# Interface edits in an antibody Fv designed against a GNAT family N-acetyltransferase

The target was a GNAT family N-acetyltransferase from Marinoscillum.

Target sequence: MSFEPMHQNVEKSQFELNHKGHTALLLYKQNKGSKRIYLVHTEVPEAIQNEGVGQQLVKEALDFVVQNELKVVPLCPLVIAYLKRHPAYHGVIDESSKKDFVR

Starting Fv, numbered sequentially along each chain: VH: QVQLVESGGGVVQPGRSLRLSCAASGFTFSSYQMHWVRQAPGKGLEWVALIDYDGDETYYADSVKGRFTISRDNSKNTVYLQVNTLRAEDTALYYCARYYSEEGTIDNGSLDYWGQGTLVTVSS VL: QSVLTQPPSVSAAPGQMVTISCSGSSSNIGVNHVSWYQHLPGTAPKLLIYDNNKRPSGIPDRFSGSKSGTSVTLGITGLQTGDEADYYCGTWEVILDRWVFGGGTKLTVL

Predicted complex (target, then binder):
């Protein structure tokens, strides 16, 4: 329910969320000078699975995208599923992927 | 007019090295990402390496990673490919190509101008 | 095995039409623009189509491109003997951090 804030690990190109002594991550790729950010892969340690950590991490990553005026290219299944359930974020989906989220 | 002229190819023994050069003219070289692409006899095009406009980022095909080094000298309008530890399968015509993207990034662009190529033959 | 899959060859008579397919995945064609290249024997490759369906200056409109999902198609109408060449699709593969070409398609004009 209450989570520590996500942080960006720029060196490893991933967002991280610490919960109960474990770290969940969302790997991203962003090319130099690009406004496109690919959200590639999510890992949630087994010890903290099914506690909403993955969904919270995706939410905070999308909030980062909004705050930094980026466009998201969703490759991670968890991000794709989250976006399908949360139309409020559709404005930050890159044009390459928008067709997947109509309706 | 955009021109790209490769040089430095030749016949070499396995395990030896060559330095390929690509001299560019007719455009602002320091604004463009540059690629090397090769074609072995009877084979298709194989992408080899790229270098971004200022030389800060480089990427390589798995087949050449660790053996080849791409570099550039923007003051000489030249991109280089150092090809080390050559193998028979490195025999190919090596092309230099300019990459253009509207946003100036390594994705969503295309290889819009190509040189004529320089031949590397790796033979005993 | 190429990341981008093309048929090895296609053929048709002068004046006819062909299509050349190029199939990829969500991490390349699905999210990045695709370009097509013509490689005539004894010449340098030439950009034929960029941004999935756009033609550079000097490329006639009988060459066209389209994209659907993770696949693209090159269309050539009014075939001429000078169109005999190898044709390649190319795009950025974001997971592998590299540019990729299809295996190439040899067009024969009978």
């Amino acid at each position: 329910m209450s989570f520590e804030p996500m942080h960006q690990n720029v060196e490893k190109s991933q967002f991280e969320l610490n919960h109960k002594g474990h770290t969940a991550l969302l790997l991203y790729k962003q090319n130099k000078g690009s406004k496109r950010i690919y959200l590639v892969h999510t890992e949630v340690p087994e010890a903290i699975q099914n506690e909403g950590v993955g969904q919270q991490l995706v939410k905070e990553a999308l909030d980062f995208v909004v705050q930094n005026e980026l466009k998201v290219v969703p490759l991670c299944p968890l991000v794709i599923a989250y976006l399908k359930r949360h139309p409020a974020y559709h404005g930050v989906i890159d044009e390459s992927s928008k067709k997947d989220f109509v309706r | 007019q955009v021109q790209l002229v490769e040089s430095g190819g030749g016949v070499v023994q396995p395990g030896r090295s060559l330095r390929l050069s690509c001299a560019a003219s007719g455009f602002t070289f320091s604004s463009y990402q540059m690629h090397w692409v090769r074609q072995a006899p009877g084979k298709g095009l194989e992408w080899v390496a790229l270098i971004d406009y200022d030389g800060d980022e480089t990427y390589y095909a798995d087949s050449v990673k660790g053996r080849f080094t791409i570099s550039r000298d923007n003051s000489k309008n030249t991109v280089y490919l150092q090809v080390n530890t050559l193998r028979a399968e490195d025999t190919a015509l090596y092309y230099c190509a300019r990459y253009y993207s509207e946003e100036g990034t390594i994705d969503n662009g295309s290889l819009d101008y190509w040189g004529q190529g320089t031949l590397v033959t790796v033979s005993s | 095995q190429s990341v981008l899959t093309q048929p090895p060859s296609v053929s048709a008579a002068p004046g006819q039409m062909v299509t050349i397919s190029c199939s990829g995945s969500s991490s390349n064609i699905g999210v990045n623009h695709v370009s097509w290249y013509q490689h005539l024997p004894g010449t340098a490759p030439k950009l034929l189509i960029y941004d999935n369906n756009k033609r550079p200056s000097g490329i006639p409109d009988r060459f066209s491109g389209s994209k659907s999902g993770t696949s693209v198609t090159l269309g050539i109408t009014g075939l001429q003997t000078g169109d005999e060449a190898d044709y390649y699709c190319g795009t950025w593969e974001v997971i592998l951090d590299r540019w990729v070409f299809g295996g190439g398609t040899k067009l024969t004009v009978l």

Nothing was measured in an assay, and every structure and effect on binding was predicted by a model.

## 1. Light-chain H33D

Light-chain H33, in CDR-L1, had no stable contact with the target. In our computational screen, H33D was predicted to leave binding essentially unchanged, and the starting design remained the running best. The aspartate found no lasting partner either, so its charge was probably too far from the target to matter.

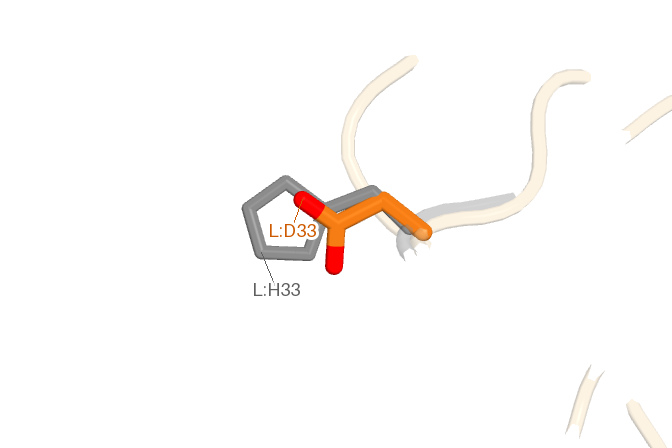
Light-chain H33D, with the old side chain in gray and the new one in orange; target residues, blue in the other close-ups, were too distant to draw. Dashes in these pictures mark polar contacts in a single prediction; a bond that most other predictions lack is treated as absent in the text.

## 2. Heavy-chain D52E

Heavy-chain D52, in CDR-H2, formed a salt bridge with target K32. When D52E was introduced into the running best, predicted binding was greatly weakened. The mutant could not be placed reliably on the target. Because glutamate kept the charge, its extra methylene may have put the carboxylate in an unsuitable position.

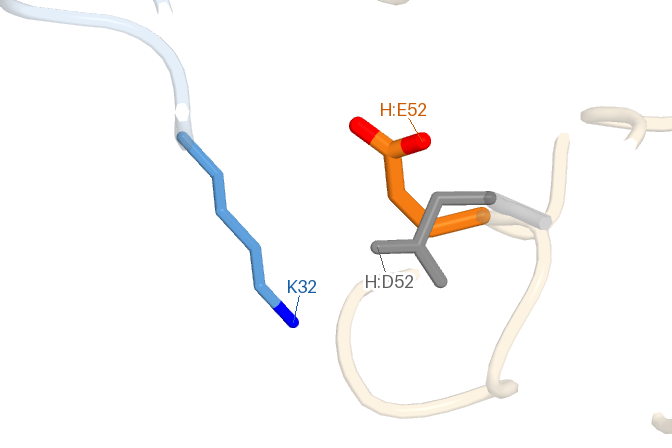
Heavy-chain D52E beside target K32.

## 3. Heavy-chain D54A with light-chain I95M and D97T

Heavy-chain D54, in CDR-H2, also paired with target K32. In CDR-L3, light-chain I95 lay against target V40 and made a backbone hydrogen bond to target K29, the salt-bridge partner of light-chain D97. Here the three edits sharply lowered predicted binding. No dependable pose emerged. Removing acids from beside two target lysines was a plausible cause, although the methionine could also have contributed.

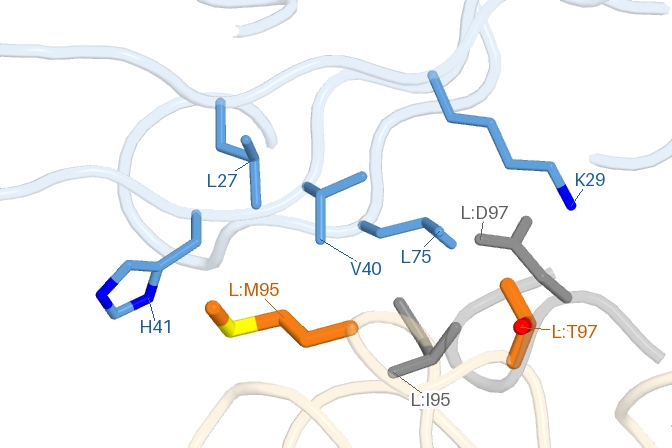
Light-chain I95M and D97T with target L27, K29, V40, H41 and L75.

## 4. Heavy-chain D52E with light-chain S26F and V94W

Heavy-chain D52 paired with target K32, and light-chain S26 (CDR-L1) grazed target L75. Light-chain V94 (CDR-L3) rested on target Y38 and made a backbone hydrogen bond to target K29. For this mutant, computed affinity fell far below that of the running best. Its binding mode was unresolved. D52E had been very damaging alone, so the result revealed little about the two aromatic edits.

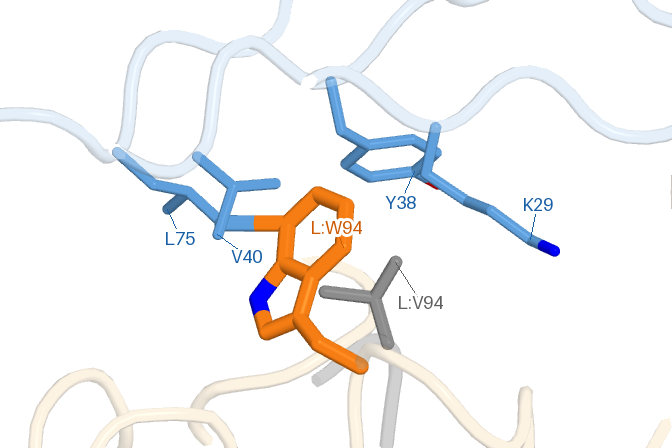
Light-chain V94W with target K29, Y38, V40 and L75.

## 5. Light-chain I95L

Light-chain I95 contacted target V40 and shared a backbone hydrogen bond with target K29. With I95L, the Fv was predicted to rank far below the running best as a binder. The model gave no trustworthy pose from which to read new contacts. Leucine matches isoleucine in size but branches one carbon farther out, which suggested that shape mattered here.

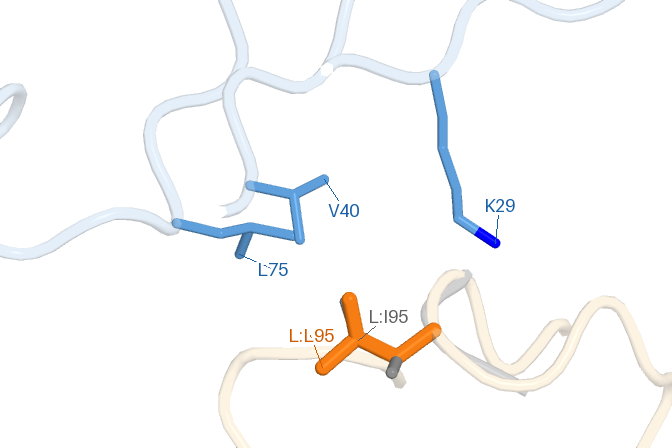
Light-chain I95L, superimposed on the earlier pose, with target K29, V40 and L75.

## 6. Heavy-chain T105F and D107E with light-chain V94A

In CDR-H3, heavy-chain T105 touched target S34, while heavy-chain D107 formed a salt bridge with target R36 and hydrogen bonds to target N31 and Y38. Light-chain V94 met target K29 and Y38. In our screen, the combination was predicted to weaken binding severely. The complex was too uncertain to interpret. Added bulk, a displaced carboxylate and lost packing were all possible causes.

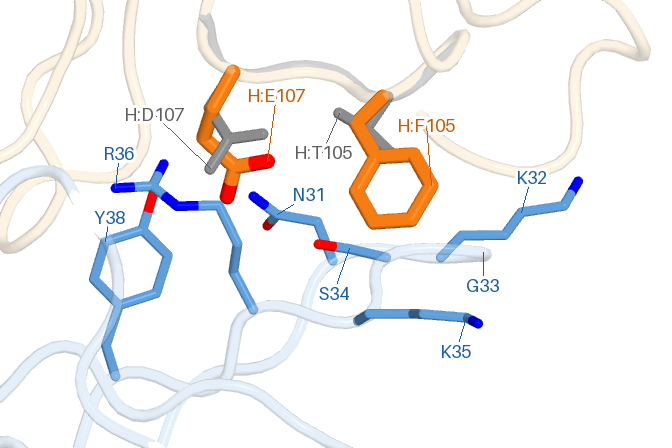
Heavy-chain T105F and D107E, superimposed on the earlier pose, with target N31 through R36 and Y38.

## 7. Heavy-chain I106V

Heavy-chain I106, in CDR-H3, leaned on target N31. When I106V was introduced, modelled binding became much weaker. The Fv no longer had a well-defined position on the target. The missing methyl group may have supported that contact or the shape of the loop, but the contacts did not explain so large a loss.

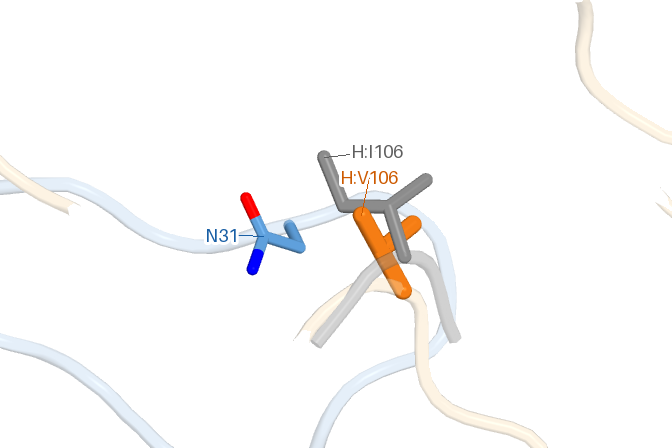
Heavy-chain I106V, superimposed on the earlier pose, beside target N31.

## 8. Heavy-chain D52Y

This edit put an aromatic ring in place of heavy-chain D52, a salt-bridge partner of target K32. Here D52Y lowered predicted binding. The Fv adopted a different pose, in which the tyrosine lay against target R85 and hydrogen-bonded to its backbone. Without the salt bridge, the other contacts in this design may have been insufficient to hold the original site.

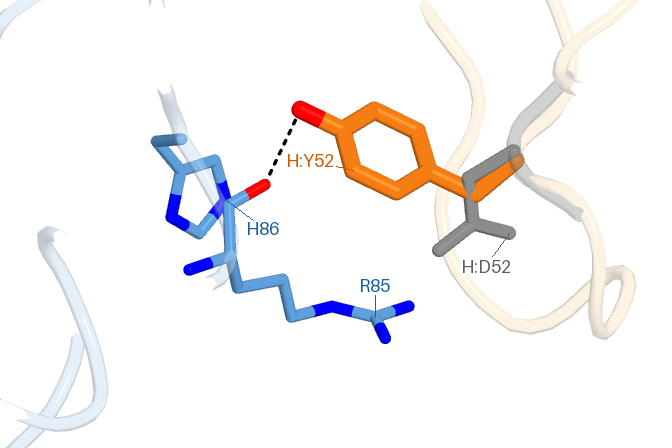
Heavy-chain D52Y with target R85 and H86, the earlier binder superimposed on the mutant's pose.

## 9. Heavy-chain D54W

Heavy-chain D54 formed a salt bridge with target K32. For the D54W mutant, predicted affinity fell relative to the running best. The tryptophan made no persistent contact, and neighboring heavy-chain Y53 lost its packing against target K32. The large ring apparently offered nothing to replace the charge pair.

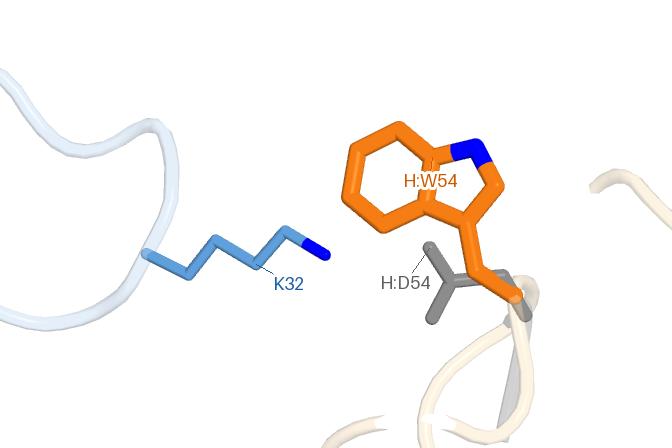
Heavy-chain D54W beside target K32.

## 10. Light-chain N32E

Light-chain N32, in CDR-L1, hydrogen-bonded to R36 and Y38, both strand residues of the target. With N32E, the Fv was predicted to rank above the running best, until then still the starting design, and the edit was carried forward. The glutamate kept the hydrogen bond to target Y38 and formed a salt bridge with target R36. Giving the arginine a charged partner in place of a neutral amide probably accounted for the gain.

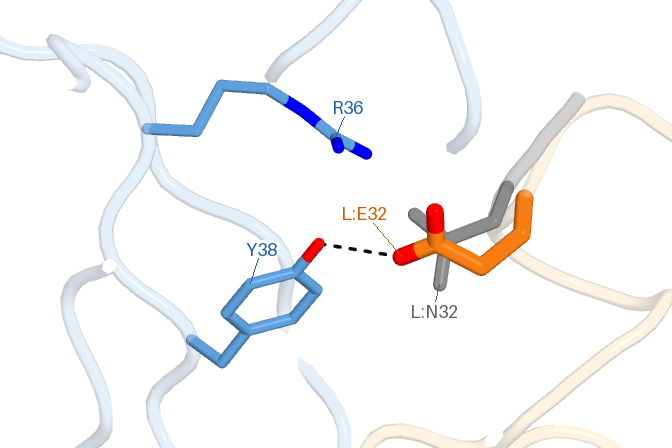
Light-chain N32E with target R36 and Y38.

## 11. Heavy-chain D52A, D107E and N108G

Heavy-chain D52 paired with target K32. In CDR-H3, heavy-chain D107 engaged target N31, R36 and Y38, and heavy-chain N108 only brushed target R36. In our screen, these edits were predicted to weaken binding greatly, and none was kept. Neither the alanine nor the glycine held a stable contact. Heavy-chain E107 retained target N31 and R36 but hydrogen-bonded to target S34 instead of Y38. Both the lost contact at position 52 and the shifted carboxylate could have been costly, as could the flexibility of glycine.

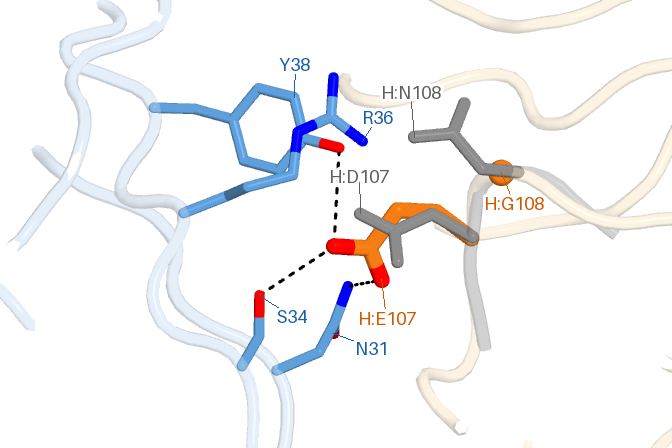
Heavy-chain D107E and N108G with target N31, S34, R36 and Y38.

## 12. Heavy-chain D52Y

Heavy-chain D52, still paired with target K32, was again changed to tyrosine, now in the presence of light-chain N32E. When D52Y was introduced into this running best, predicted binding improved, and the edit was retained.

The tyrosine lay against target K32 and hydrogen-bonded to its backbone. Heavy-chain Y53 lost its contact with that lysine, but heavy-chain T105 gained packing against target G33, and heavy-chain D107 added a hydrogen bond to target S34 and packing against target R36. The only difference from mutant 8 was light-chain N32E. Its salt bridge may have kept the Fv at this site, where the ring could make useful contacts.

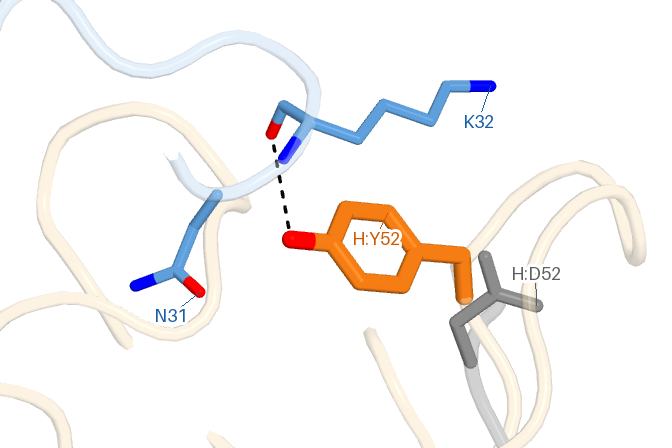
Heavy-chain D52Y with target N31 and K32.

## 13. Heavy-chain D56F

Heavy-chain D56, in CDR-H2, rested against target K32 and formed a salt bridge with it. Here D56F kept predicted binding about steady and was not adopted. The phenylalanine only skimmed the lysine. This salt bridge seemed dispensable, perhaps because heavy-chain D54 still supplied a countercharge.

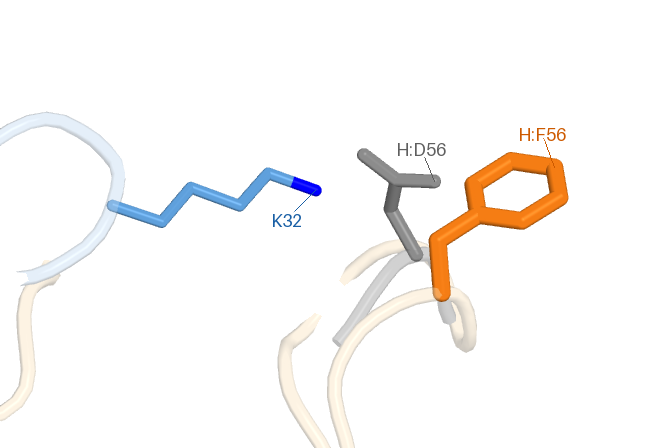
Heavy-chain D56F beside target K32.

## 14. Heavy-chain D107Q

Heavy-chain D107 hydrogen-bonded to target N31 and S34 and met target R36 through both packing and a salt bridge. For the D107Q mutant, computed affinity fell steeply relative to the running best. The glutamine kept a hydrogen bond to target N31 and lay against target N31 and Y38, but the links to target S34 and R36 disappeared. A new hydrogen bond from heavy-chain Y59 to target N31 did not compensate. The position likely needed the charge of aspartate, its short reach, or both.

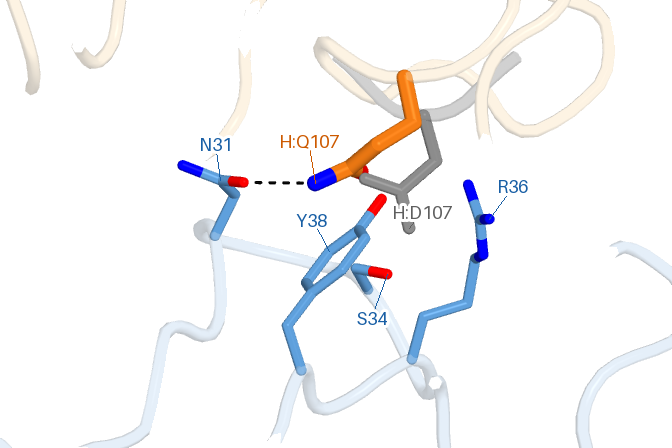
Heavy-chain D107Q with target N31, S34, R36 and Y38.

## 15. Heavy-chain E57M

Heavy-chain E57, in CDR-H2, touched target K32 without forming a salt bridge. With E57M, the Fv was expected to rank alongside the running best, which stayed as it was. Methionine made the same kind of contact, suggesting that side-chain packing mattered more than charge at this position.

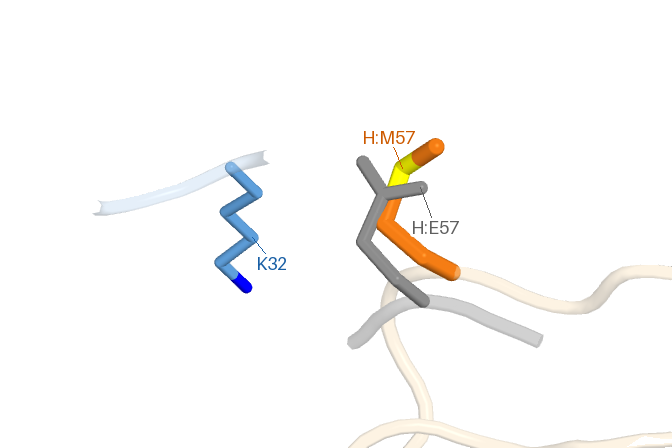
Heavy-chain E57M beside target K32.

## 16. Heavy-chain D54S

Heavy-chain D54 still formed its salt bridge with target K32. In our screen, D54S was predicted to weaken binding and was discarded. The serine scarcely reached the lysine, and heavy-chain D107 lost its hydrogen bond to target S34 and its packing against target R36. Since both small serine and bulky tryptophan fared worse than aspartate, the missing charge was the simplest explanation.

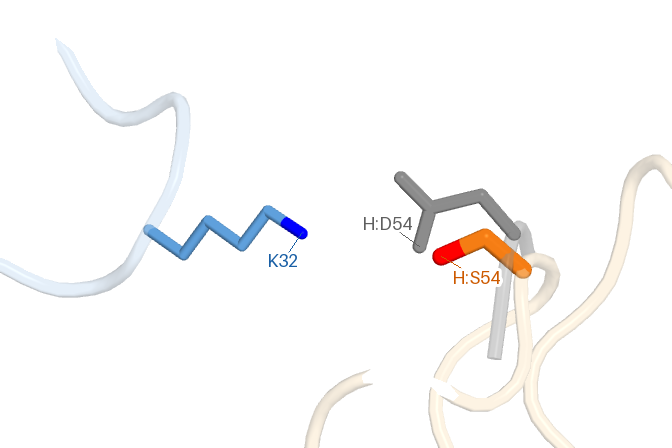
Heavy-chain D54S beside target K32.

## 17. Heavy-chain D107N with light-chain V31Y and E32V

Heavy-chain D107 and light-chain E32 both formed salt bridges with target R36 and between them hydrogen-bonded to target N31, S34 and Y38. Light-chain V31, in CDR-L1, made a backbone hydrogen bond to target R36 and sat against target V73 and L75. Here the three edits greatly lowered predicted binding, and none was kept.

The Fv moved to another pose. Light-chain Y31 contacted target V66, G91 and V92 and hydrogen-bonded to the backbone of target L70, while the other two new residues made only glancing contacts. Removing both acids from target R36 plausibly undermined the original site, though the tyrosine's effect could not be separated.

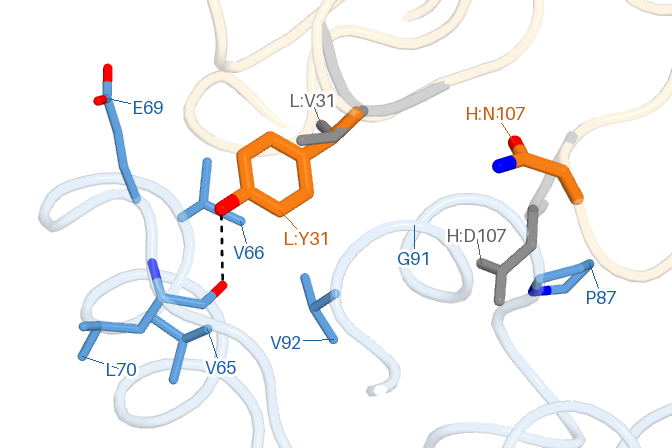
Light-chain V31Y and heavy-chain D107N with target residues including V66, L70, P87, G91 and V92, the earlier binder superimposed on the mutant's pose.

## 18. Heavy-chain N108R with light-chain G30R and V94I

Heavy-chain N108 and light-chain G30 (CDR-L1) made marginal contact with target R36 and S96, respectively. Light-chain V94 rested on target Y38 and made a backbone hydrogen bond to target K29. When these edits were introduced, predicted binding improved, and the mutant became the running best.

Heavy-chain R108 formed a salt bridge with target D94 and a hydrogen bond to target S96, and it lay against target R36 despite their like charges. Light-chain I94 kept the valine's contacts and added packing against target K29, whereas light-chain R30 only grazed target S96 and D100. Elsewhere, target R36 gained a salt bridge with heavy-chain E103 and a hydrogen bond with heavy-chain T105, and light-chain E32 settled against target Y38. The contacts that heavy-chain T105 and D107 had gained in mutant 12 were lost. New charge pairs and fuller packing may have outweighed those losses, but no single edit could be credited.

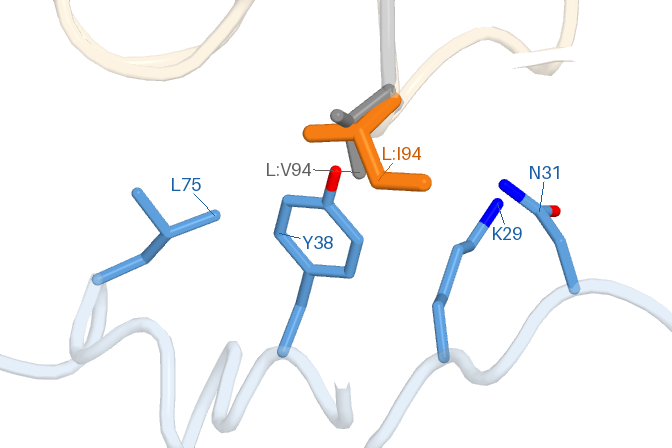
Light-chain V94I with target K29, N31, Y38 and L75.

## The final design and what the predictions favored

Mutant 18 was the best design overall, carrying heavy-chain D52Y and N108R and light-chain G30R, N32E and V94I. It was predicted to bind far better than the starting Fv, and its interface was modelled with confidence.

Final sequence: VH: QVQLVESGGGVVQPGRSLRLSCAASGFTFSSYQMHWVRQAPGKGLEWVALIYYDGDETYYADSVKGRFTISRDNSKNTVYLQVNTLRAEDTALYYCARYYSEEGTIDRGSLDYWGQGTLVTVSS VL: QSVLTQPPSVSAAPGQMVTISCSGSSSNIRVEHVSWYQHLPGTAPKLLIYDNNKRPSGIPDRFSGSKSGTSVTLGITGLQTGDEADYYCGTWEIILDRWVFGGGTKLTVL

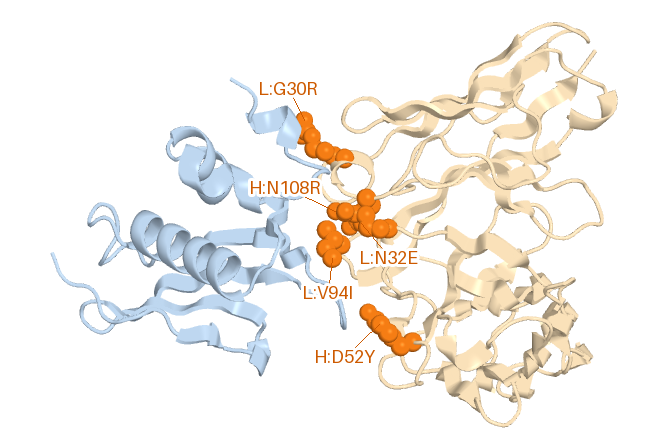
The whole final complex, with the target in pale blue, the binder in pale orange and side chains that differ from the start as orange spheres.

The predictions favored well-placed acids facing target K29, K32 and R36. The clearest cases were aspartate at heavy-chain 54, opposite target K32, and at heavy-chain 107, opposite target R36. Glutamate was preferred to asparagine at light-chain 32, although in the final model it engaged target Y38, and target R36 paired with heavy-chain E103 and D107. Light-chain D97 paired with target K29, and heavy-chain R108 with target D94, but neither position was edited alone. Heavy-chain 56 and 57 each tolerated a hydrophobic replacement.

Around these charges, the predictions favored closely fitting side chains: isoleucine at heavy-chain 106 against target N31 and at light-chain 95 against target V40. Light-chain V31 and I94 added packing against target V73 and L75 and against target K29 and Y38, respectively, though their individual worth was untested. Tyrosine at heavy-chain 52 was favored only once light-chain E32 was present.

The predictions argued against neutralizing heavy-chain D54 or D107, and against assuming that conservative edits are safe at this site. Heavy-chain D52E, heavy-chain I106V and light-chain I95L each caused a large predicted loss in the starting design.